Reading a minibinder's interface with TsaE

The binder covers an exposed strand of its target, along with nearby loops and a short stretch of helix. That target is TsaE, a tRNA threonylcarbamoyladenosine biosynthesis protein from candidate phyla bacteria. All structures and outcomes here are computed, and none rests on a binding measurement.

Target sequence: MEKYITNNNKETQSIGENFAQEILATKLQKNAVVLALSGDLGAGKTTFLQGFAKGLGIEEVVNSPTFIIMKKFEIKKSDFKFFYHFDLYRLENQTDVEFLDLAEIISDPKNIVAVEWPEKIKKIMPENVISITFKHLEPASAKGSGETGENKRELTISK

Starting binder, 77 residues: SVTVMIWPKLYTTEEEARQRLAAYRESARRGEIITLTLPDDDGEEVSLRVQILEADARQDEDDDYEFTLKVLADLQQ

This is the structural model for those sequences.
């Protein structure tokens, strides 16, 4: 379990970028590398994913309206081939899960998969899922911390 | 370009659903690039230039229909 405190979007993006490069250096497993992203709105998930996609060499915009439930990106120059970003906010029932082919995508070791709202698919998550928890830190009432407290985020990466 | 799955959660009648699904599937068969305009979470219109690859519709318990689209989009950059 690794914890990071960030003070701005660039720091959060850098953590995402570095983590993507770390993943690219690993050997393929028996299933996809799956990131389960949990946290409130504005806690830094999108900012992390922007950095993460950049670290995979992906220039496309990751953030999108919730009617876009899946984006599939090609990874170049790697043993990993595809990055999938799922935003499951609109997911309501088990039939929805089957339509997305999530189990198939997760079972393919050449995939890297980031899932927002991961609690909606807990039954199909692999045992080796990487959980990333995002927390917006409240400003401390301590002296000298007013401006930096507003932008602080806590990221917890559990392998 | 990227492969995208879209789930607009737009509900329609059975007749409109059949017509719209047929149009989406015909667009996919012809390989057309079309503009897909959908409301975002705030109700603002968002437009995507897409080639539809697959389209499905399903009926929920209230006889409403909703669509899912798999598309090829080149709108991210």
């Amino acid at each position: 379990m690794e914890k990071y405190i960030t003070n701005n979007n660039k720091e959060t993006q850098s953590i995402g970028e570095n983590f993507a490069q770390e993943i690219l250096a690993t050997k393929l497993q028996k299933n996809a590398v799956v990131l389960a992203l949990s946290g409130d709105l504005g806690a830094g998930k999108t900012t992390f994913l922007q950095g993460f996609a950049k670290g995979l060499g992906i220039e496309e915009v990751v953030n999108s309206p919730t009617f876009i439930i899946m984006k599939k990106f090609e990874i170049k120059k790697s043993d990993f081939k595809f990055f999938y970003h799922f935003d499951l906010y609109r997911l309501e029932n088990q039939t929805d899960v089957e339509f997305l082919d999530l189990a198939e995508i997760i079972s393919d070791p050449k995939n890297i998969v980031a899932v927002e709202w991961p609690e909606k698919i807990k039954k199909i998550m692999p045992e080796n899922v990487i959980s990333i928890t995002f927390k917006h830190l409240e400003p401390a009432s301590a002296k000298g911390s007013g401006e930096t407290g507003e932008n602080k985020r806590e990221l917890t990466i559990s392998k | 370009s990227v492969t995208v799955m879209i789930w607009p959660k737009l509900y329609t009648t059975e007749e409109e659903a059949r017509q719209r699904l047929a149009a989406y599937r015909e667009s996919a068969r012809r390989g057309e690039i079309i503009t897909l305009t959908l409301p975002d979470d705030d109700g603002e219109e968002v437009s995507l230039r897409v080639q539809i690859l697959e389209a499905d519709a399903r009926q929920d318990e209230d006889d409403d229909y909703e669509f899912t689209l798999k598309v090829l989009a080149d709108l991210q950059q």

The binder's first strand pairs with the target's backbone from Phe67 to Lys72. Each step mutates the template, meaning the best binder so far, and is judged against it.

Q: What happens when K9E, L38F, D41E and Q77E are made together?

A: The variant is far less likely to bind, by the model, and has no reliable pose. In the template, binder Lys9 and Asp41 form salt bridges with target Glu92 and Arg90, binder Leu38 meets target Phe67, and binder Gln77 has no steady partner. Reversing the charge at position 9 may hurt, but no mutation is isolated.

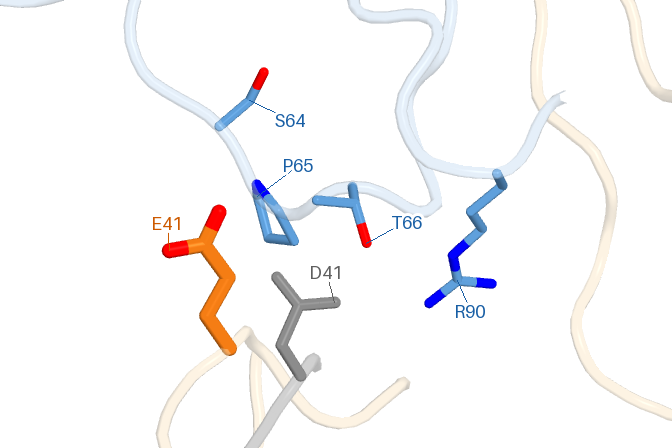
D41E, laid onto the template's pose near target Thr66 and Arg90, with the old side chain gray, the new one orange and target residues blue. Throughout, dashed lines are the polar contacts of just the one model drawn; the text counts only contacts that most of the models share.

Q: What does D40S do in the binder's second strand?

A: It is predicted to diminish binding sharply, leaving the pose uncertain. Binder Asp40 only grazes target Pro65 and Phe67 in the template, so its contacts do not explain the loss.

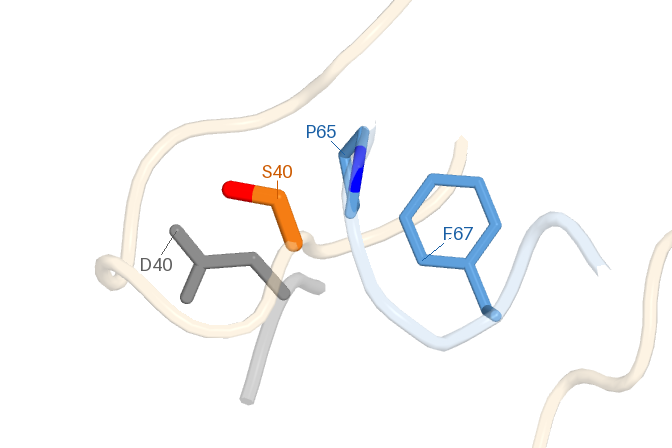
D40S beside target Pro65 and Phe67.

Q: How does M5I fare in the first strand?

A: This design is predicted to bind much more tightly and becomes the template. Like methionine, binder Ile5 pairs with the backbone of target Ile69 and Met70 and touches both residues and Leu100, though it no longer reaches Phe99. Binder Asp40 also gains hydrogen bonds to target Thr66. Isoleucine branches near the backbone and favors strands, so it may steady the pairing.

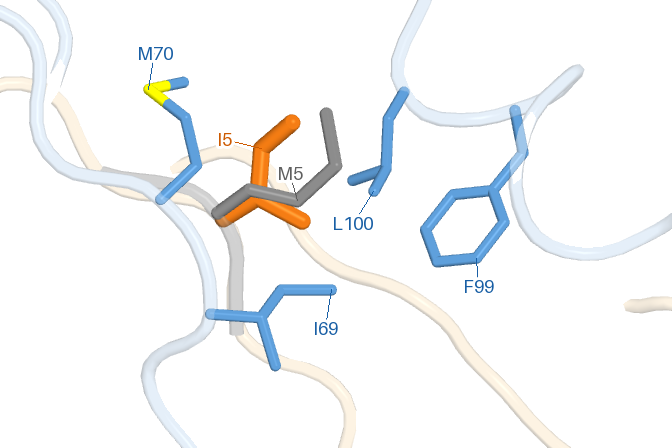
M5I among target Ile69, Met70, Phe99 and Leu100.

Q: What follows from V2L, near the start of that strand?

A: The result is a much poorer predicted binder. Binder Val2 touches target Lys71 and Phe73, whereas leucine keeps only Phe73, and binder Asp40 loses its hydrogen bonds to target Thr66. Leucine branches farther from the backbone, which may suit this strand less well.

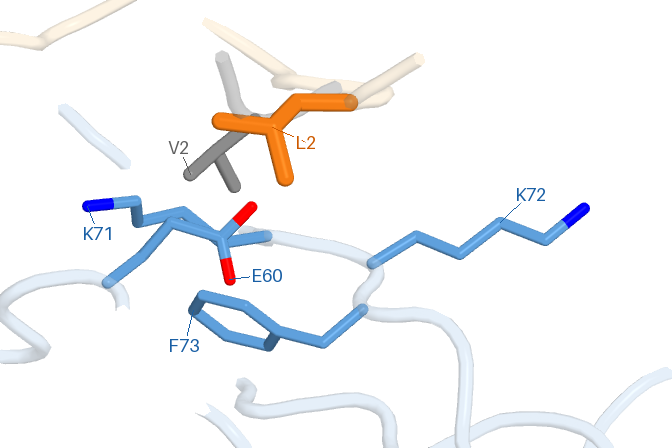
V2L near target Lys71 and Phe73.

Q: What is the effect of I6E, K9E, R58Y and Q76D?

A: Predicted binding is far weaker, and the model settles on no pose. The mutations put a charge where binder Ile6 meets target Phe67 and remove the positive charges facing target Glu92 and Asp96. Binder Gln76 only brushes target Val61. Added acid near an acidic surface is a plausible cause, though the blame cannot be divided.

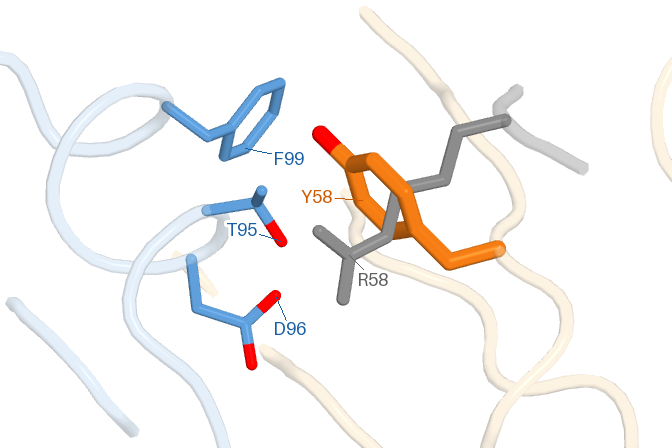
R58Y near target Thr95, Asp96 and Phe99.

Q: How does W7H change things?

A: It is predicted to diminish binding greatly. Binder Trp7 lies against target Ile69, Arg90, Leu91, Asp96 and Phe99, with hydrogen bonds to Phe67 and Arg90. The smaller, more polar histidine holds no steady contact here, which suggests that this template depends on the large ring.

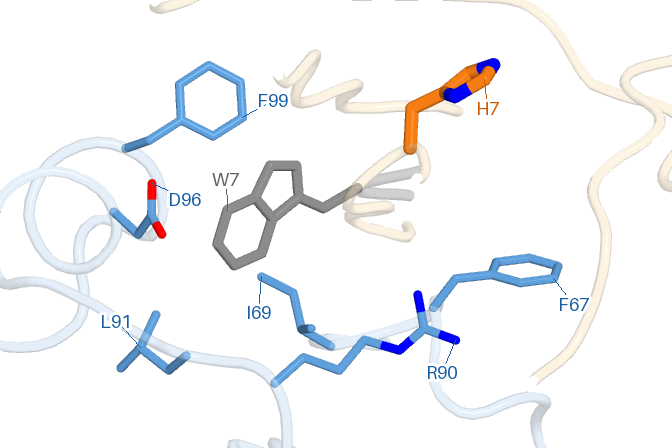
W7H among target Phe67, Ile69, Arg90, Leu91, Asp96 and Phe99.

Q: What about L38I in the second strand?

A: The variant is predicted to bind much more weakly. Both side chains touch target Phe67, but nearby binder Asp40 loses its contact with target Pro65 and its hydrogen bonds to Thr66. The altered branching may nudge this strand out of place.

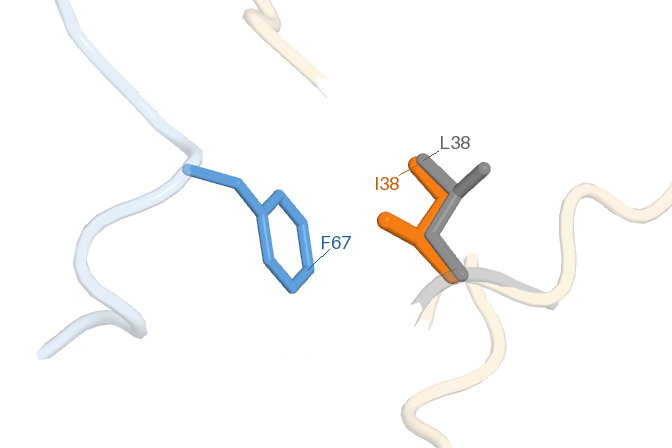
L38I beside target Phe67.

Q: Where does T68R, in the fourth strand, lead?

A: It gives a far poorer predicted binder. Binder Arg68 keeps threonine's contact with target Phe99 and adds hydrogen bonds to Thr95 and a salt bridge with Asp96. Elsewhere, binder Glu66 approaches the like-charged target Glu92, and binder Asp40 leaves target Pro65. Those shifts may offset the gains, but the contacts give no clear explanation.

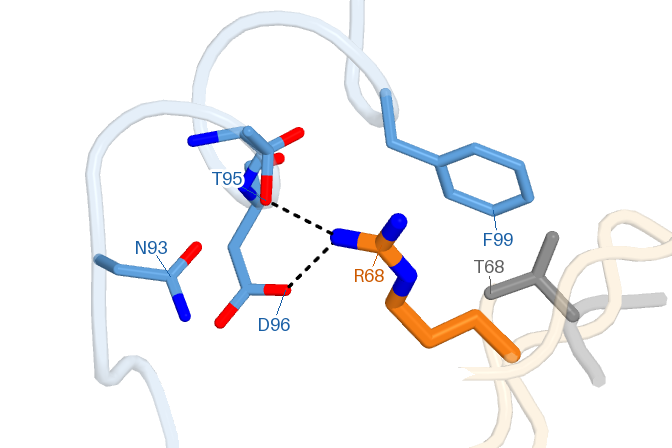
T68R near target Thr95, Asp96 and Phe99.

Q: What does T3D do in the first strand?

A: By the model, the design is much less likely to bind. Binder Asp3 keeps threonine's backbone pairing with target Lys72 and adds a salt bridge to it. However, binder Val4 loses target Lys71, and binder Asp40 loses its hydrogen bond to the backbone of target Thr66. Aspartate is a poor strand former, which may outweigh the charge match.

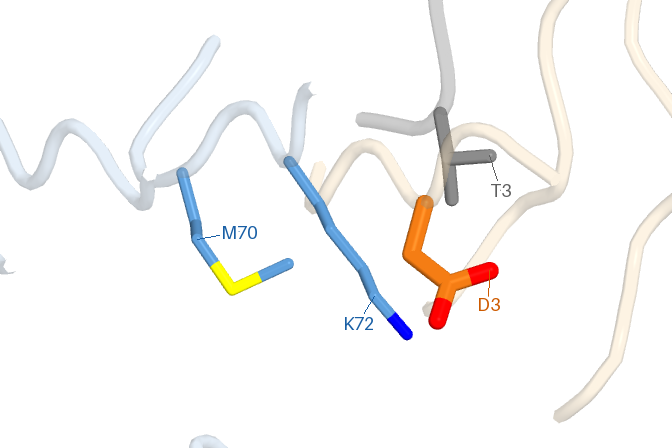
T3D near target Met70 and Lys72.

Q: How do V4Q, P8V, L48F and L75I fare together?

A: The combination is predicted to bind more weakly. Binder Gln4 keeps valine's contacts with target Ile68 and Lys71, while position 8 loses its faint ones. Binder Phe48 retains target Phe67 but not Ile68, and binder Ile75 gives up leucine's hold on target Val61, Ile68 and Lys71. Thinner nonpolar cover around target Ile68 may contribute.

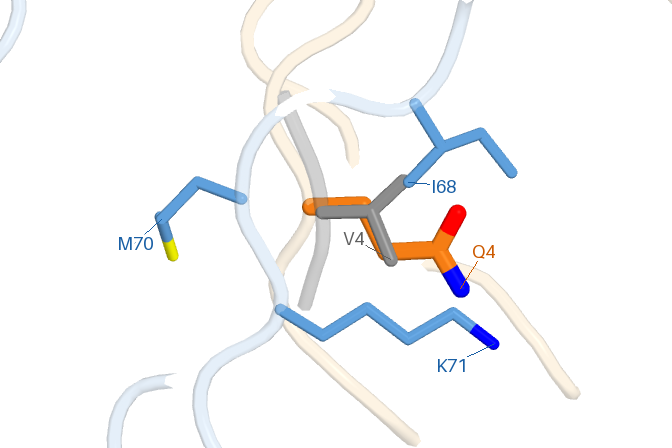
V4Q near target Ile68, Met70 and Lys71.

Q: What comes of V4E, I6W, W7Y and L75E?

A: They are predicted to diminish binding severely, and no dependable pose emerges. Glutamates replace both binder Val4 and Leu75, which cover target Ile68, while the side chains against target Phe67 and Ile69 change size. Burying charge is probably costly, though any of these mutations could be responsible.

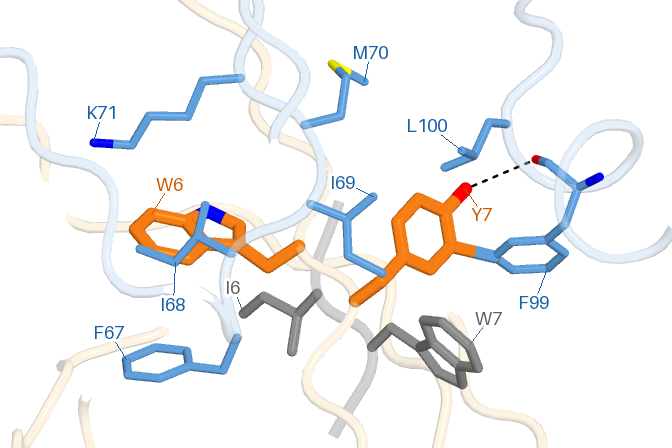
W7Y and I6W near target Phe67, Ile68, Ile69 and Phe99.

Q: And V4A, L38E, P39E and R58Q?

A: This set makes a much poorer predicted binder. Binder Ala4 scarcely reaches target Ile68 and Lys71, where valine makes firm contact, and binder Glu38 puts a charge against target Phe67. Binder Glu39 gains a backbone hydrogen bond to target Arg90, while position 58 loses its salt bridge with target Asp96. The loss of nonpolar contact is one possible cause.

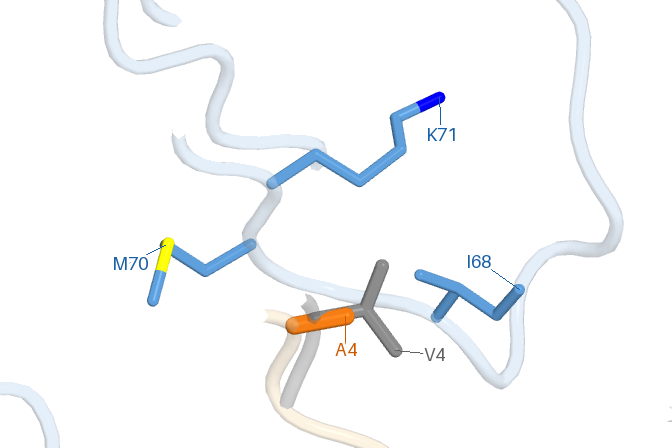
V4A near target Ile68, Met70 and Lys71.

Q: What happens with D40R?

A: Binding is far less likely, by the model, and the pose is in doubt. In the template, binder Asp40 touches target Pro65 and hydrogen bonds to Thr66. Since serine also fares badly here, this site seems to favor a short, acidic side chain.

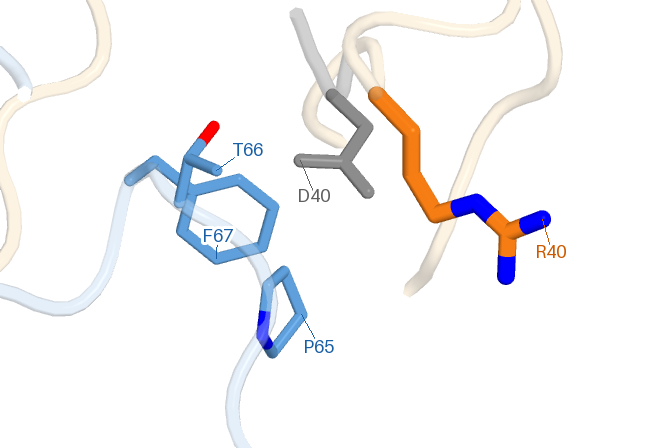
D40R near target Pro65, Thr66 and Phe67.

Q: What do T3E, W7H, P8T and T68R do together?

A: They are predicted to boost binding, and all are carried into the new template. Binder Glu3 adds a salt bridge with target Lys72, and glutamate suits strands better than aspartate. Binder His7 now keeps tryptophan's hydrogen bonds and its contacts with target Ile69 and Leu91, while binder Thr8, like proline, barely reaches target Arg90. Binder Arg68 touches target Phe99 and hydrogen bonds to its backbone.

W7H and T68R each fare badly alone, so context matters. Perhaps the smaller ring leaves room for arginine near target Phe99, but no single mutation can take the credit.

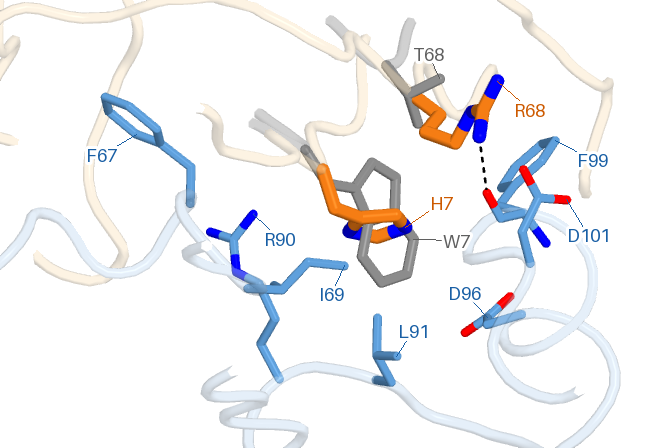
W7H and T68R near target Phe67, Ile69, Arg90, Leu91 and Phe99.

Q: How does V2I compare?

A: Predicted binding is about the same, so the template stays. Binder Ile2 keeps valine's contact with target Phe73 and adds Lys71, while binder Ile5 loses target Leu100. Unlike leucine, isoleucine shares valine's branching near the backbone, which may be why it is tolerated.

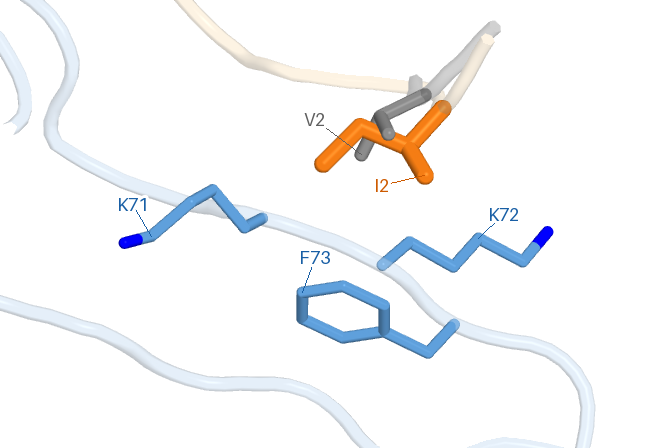
V2I near target Lys71, Lys72 and Phe73.

Q: What is the result of I5V, P39G, R58P and K70E?

A: The design is predicted to bind far more weakly, with no trustworthy pose. Valine shortens the side chain facing target Leu100, and proline replaces binder Arg58, which meets target Thr95, Asp96 and Phe99. Binder Pro39 and Lys70 have little or no contact. Proline and glycine can both unsettle strands, so the fold itself may suffer.

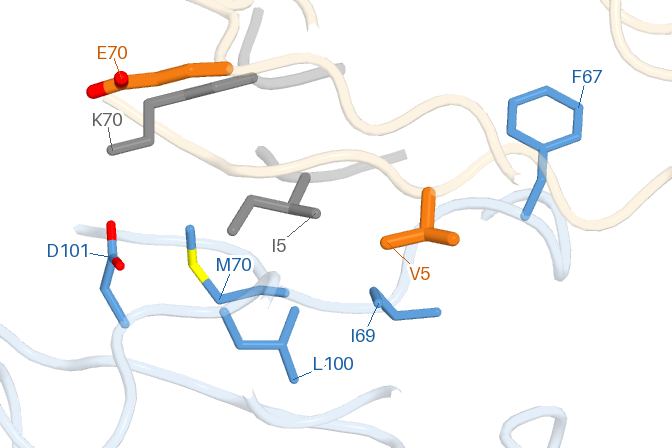
I5V and K70E, laid onto the template's pose near target Ile69, Met70, Leu100 and Asp101.

Q: What about E3T, H7P, Y11Q and R68T?

A: They yield a far poorer predicted binder whose placement is unresolved. The threonines remove the side chains that bond to target Lys72 and Phe99, while binder Tyr11 has no steady contact to lose. Proline lacks a backbone amide hydrogen and could break the pairing of binder position 7 with target Phe67, though it is not tested alone.

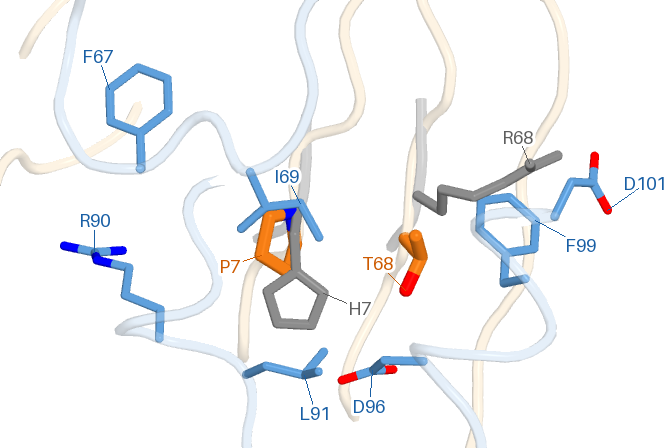
H7P and R68T near target Phe67, Ile69, Arg90 and Phe99.

Q: What does R58Q do by itself in the third strand?

A: It leaves predicted binding essentially unchanged, and the template is kept. Binder Arg58 hydrogen bonds to target Thr95, forms a salt bridge with Asp96 and touches Phe99, whereas glutamine only skims the last two. Those contacts appear dispensable in this template.

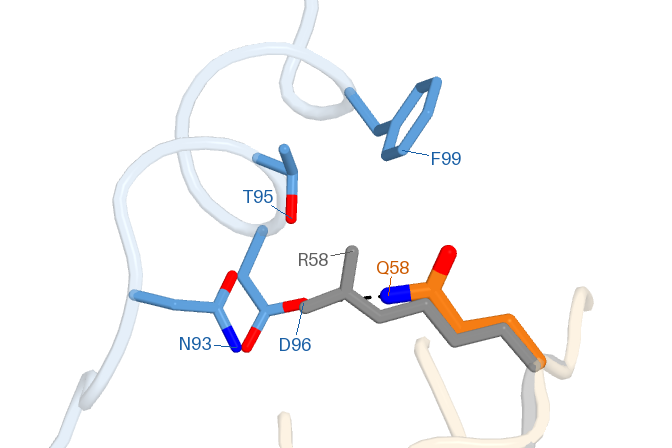
R58Q near target Thr95, Asp96 and Phe99.

The best design overall carries M5I plus T3E, W7H, P8T and T68R. It is predicted to bind much more tightly than the start, with a confidently modelled interface.

Final binder: SVEVIIHTKLYTTEEEARQRLAAYRESARRGEIITLTLPDDDGEEVSLRVQILEADARQDEDDDYEFRLKVLADLQQ

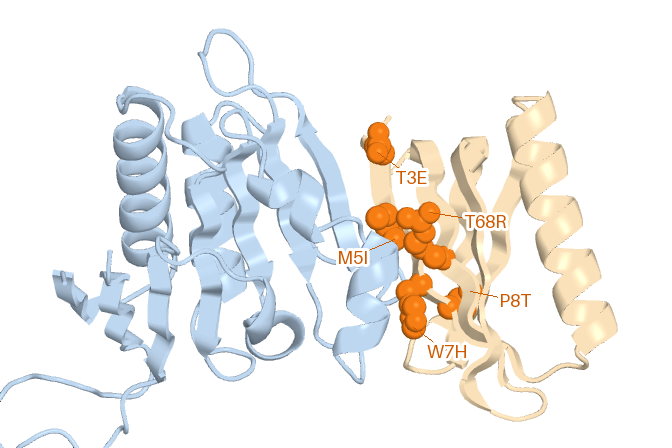
The final complex, with the target pale blue, the binder pale orange and side chains that differ from the start as orange spheres.

The predictions favor a binder whose first strand pairs with target Phe67 to Lys72, with valine or isoleucine at binder position 2 and isoleucine at 5. The best design keeps nonpolar side chains at binder positions 6, 38, 46 and 48 around target Phe67, and at 4 and 75 over target Ile68. Binder Asp40 is favored beside target Thr66, with Asp41 and Lys9 retained opposite target Arg90 and Glu92. Binder Glu3, His7, Thr8 and Arg68 are supported only as a group, and without the others position 7 prefers tryptophan to histidine.

The predictions argue against leucine at binder position 2, aspartate at 3, isoleucine at 38 and serine or arginine at 40. Less directly, they discourage charges on the nonpolar patch and new prolines in the contacting strands. An added salt bridge is no guarantee of tighter predicted binding.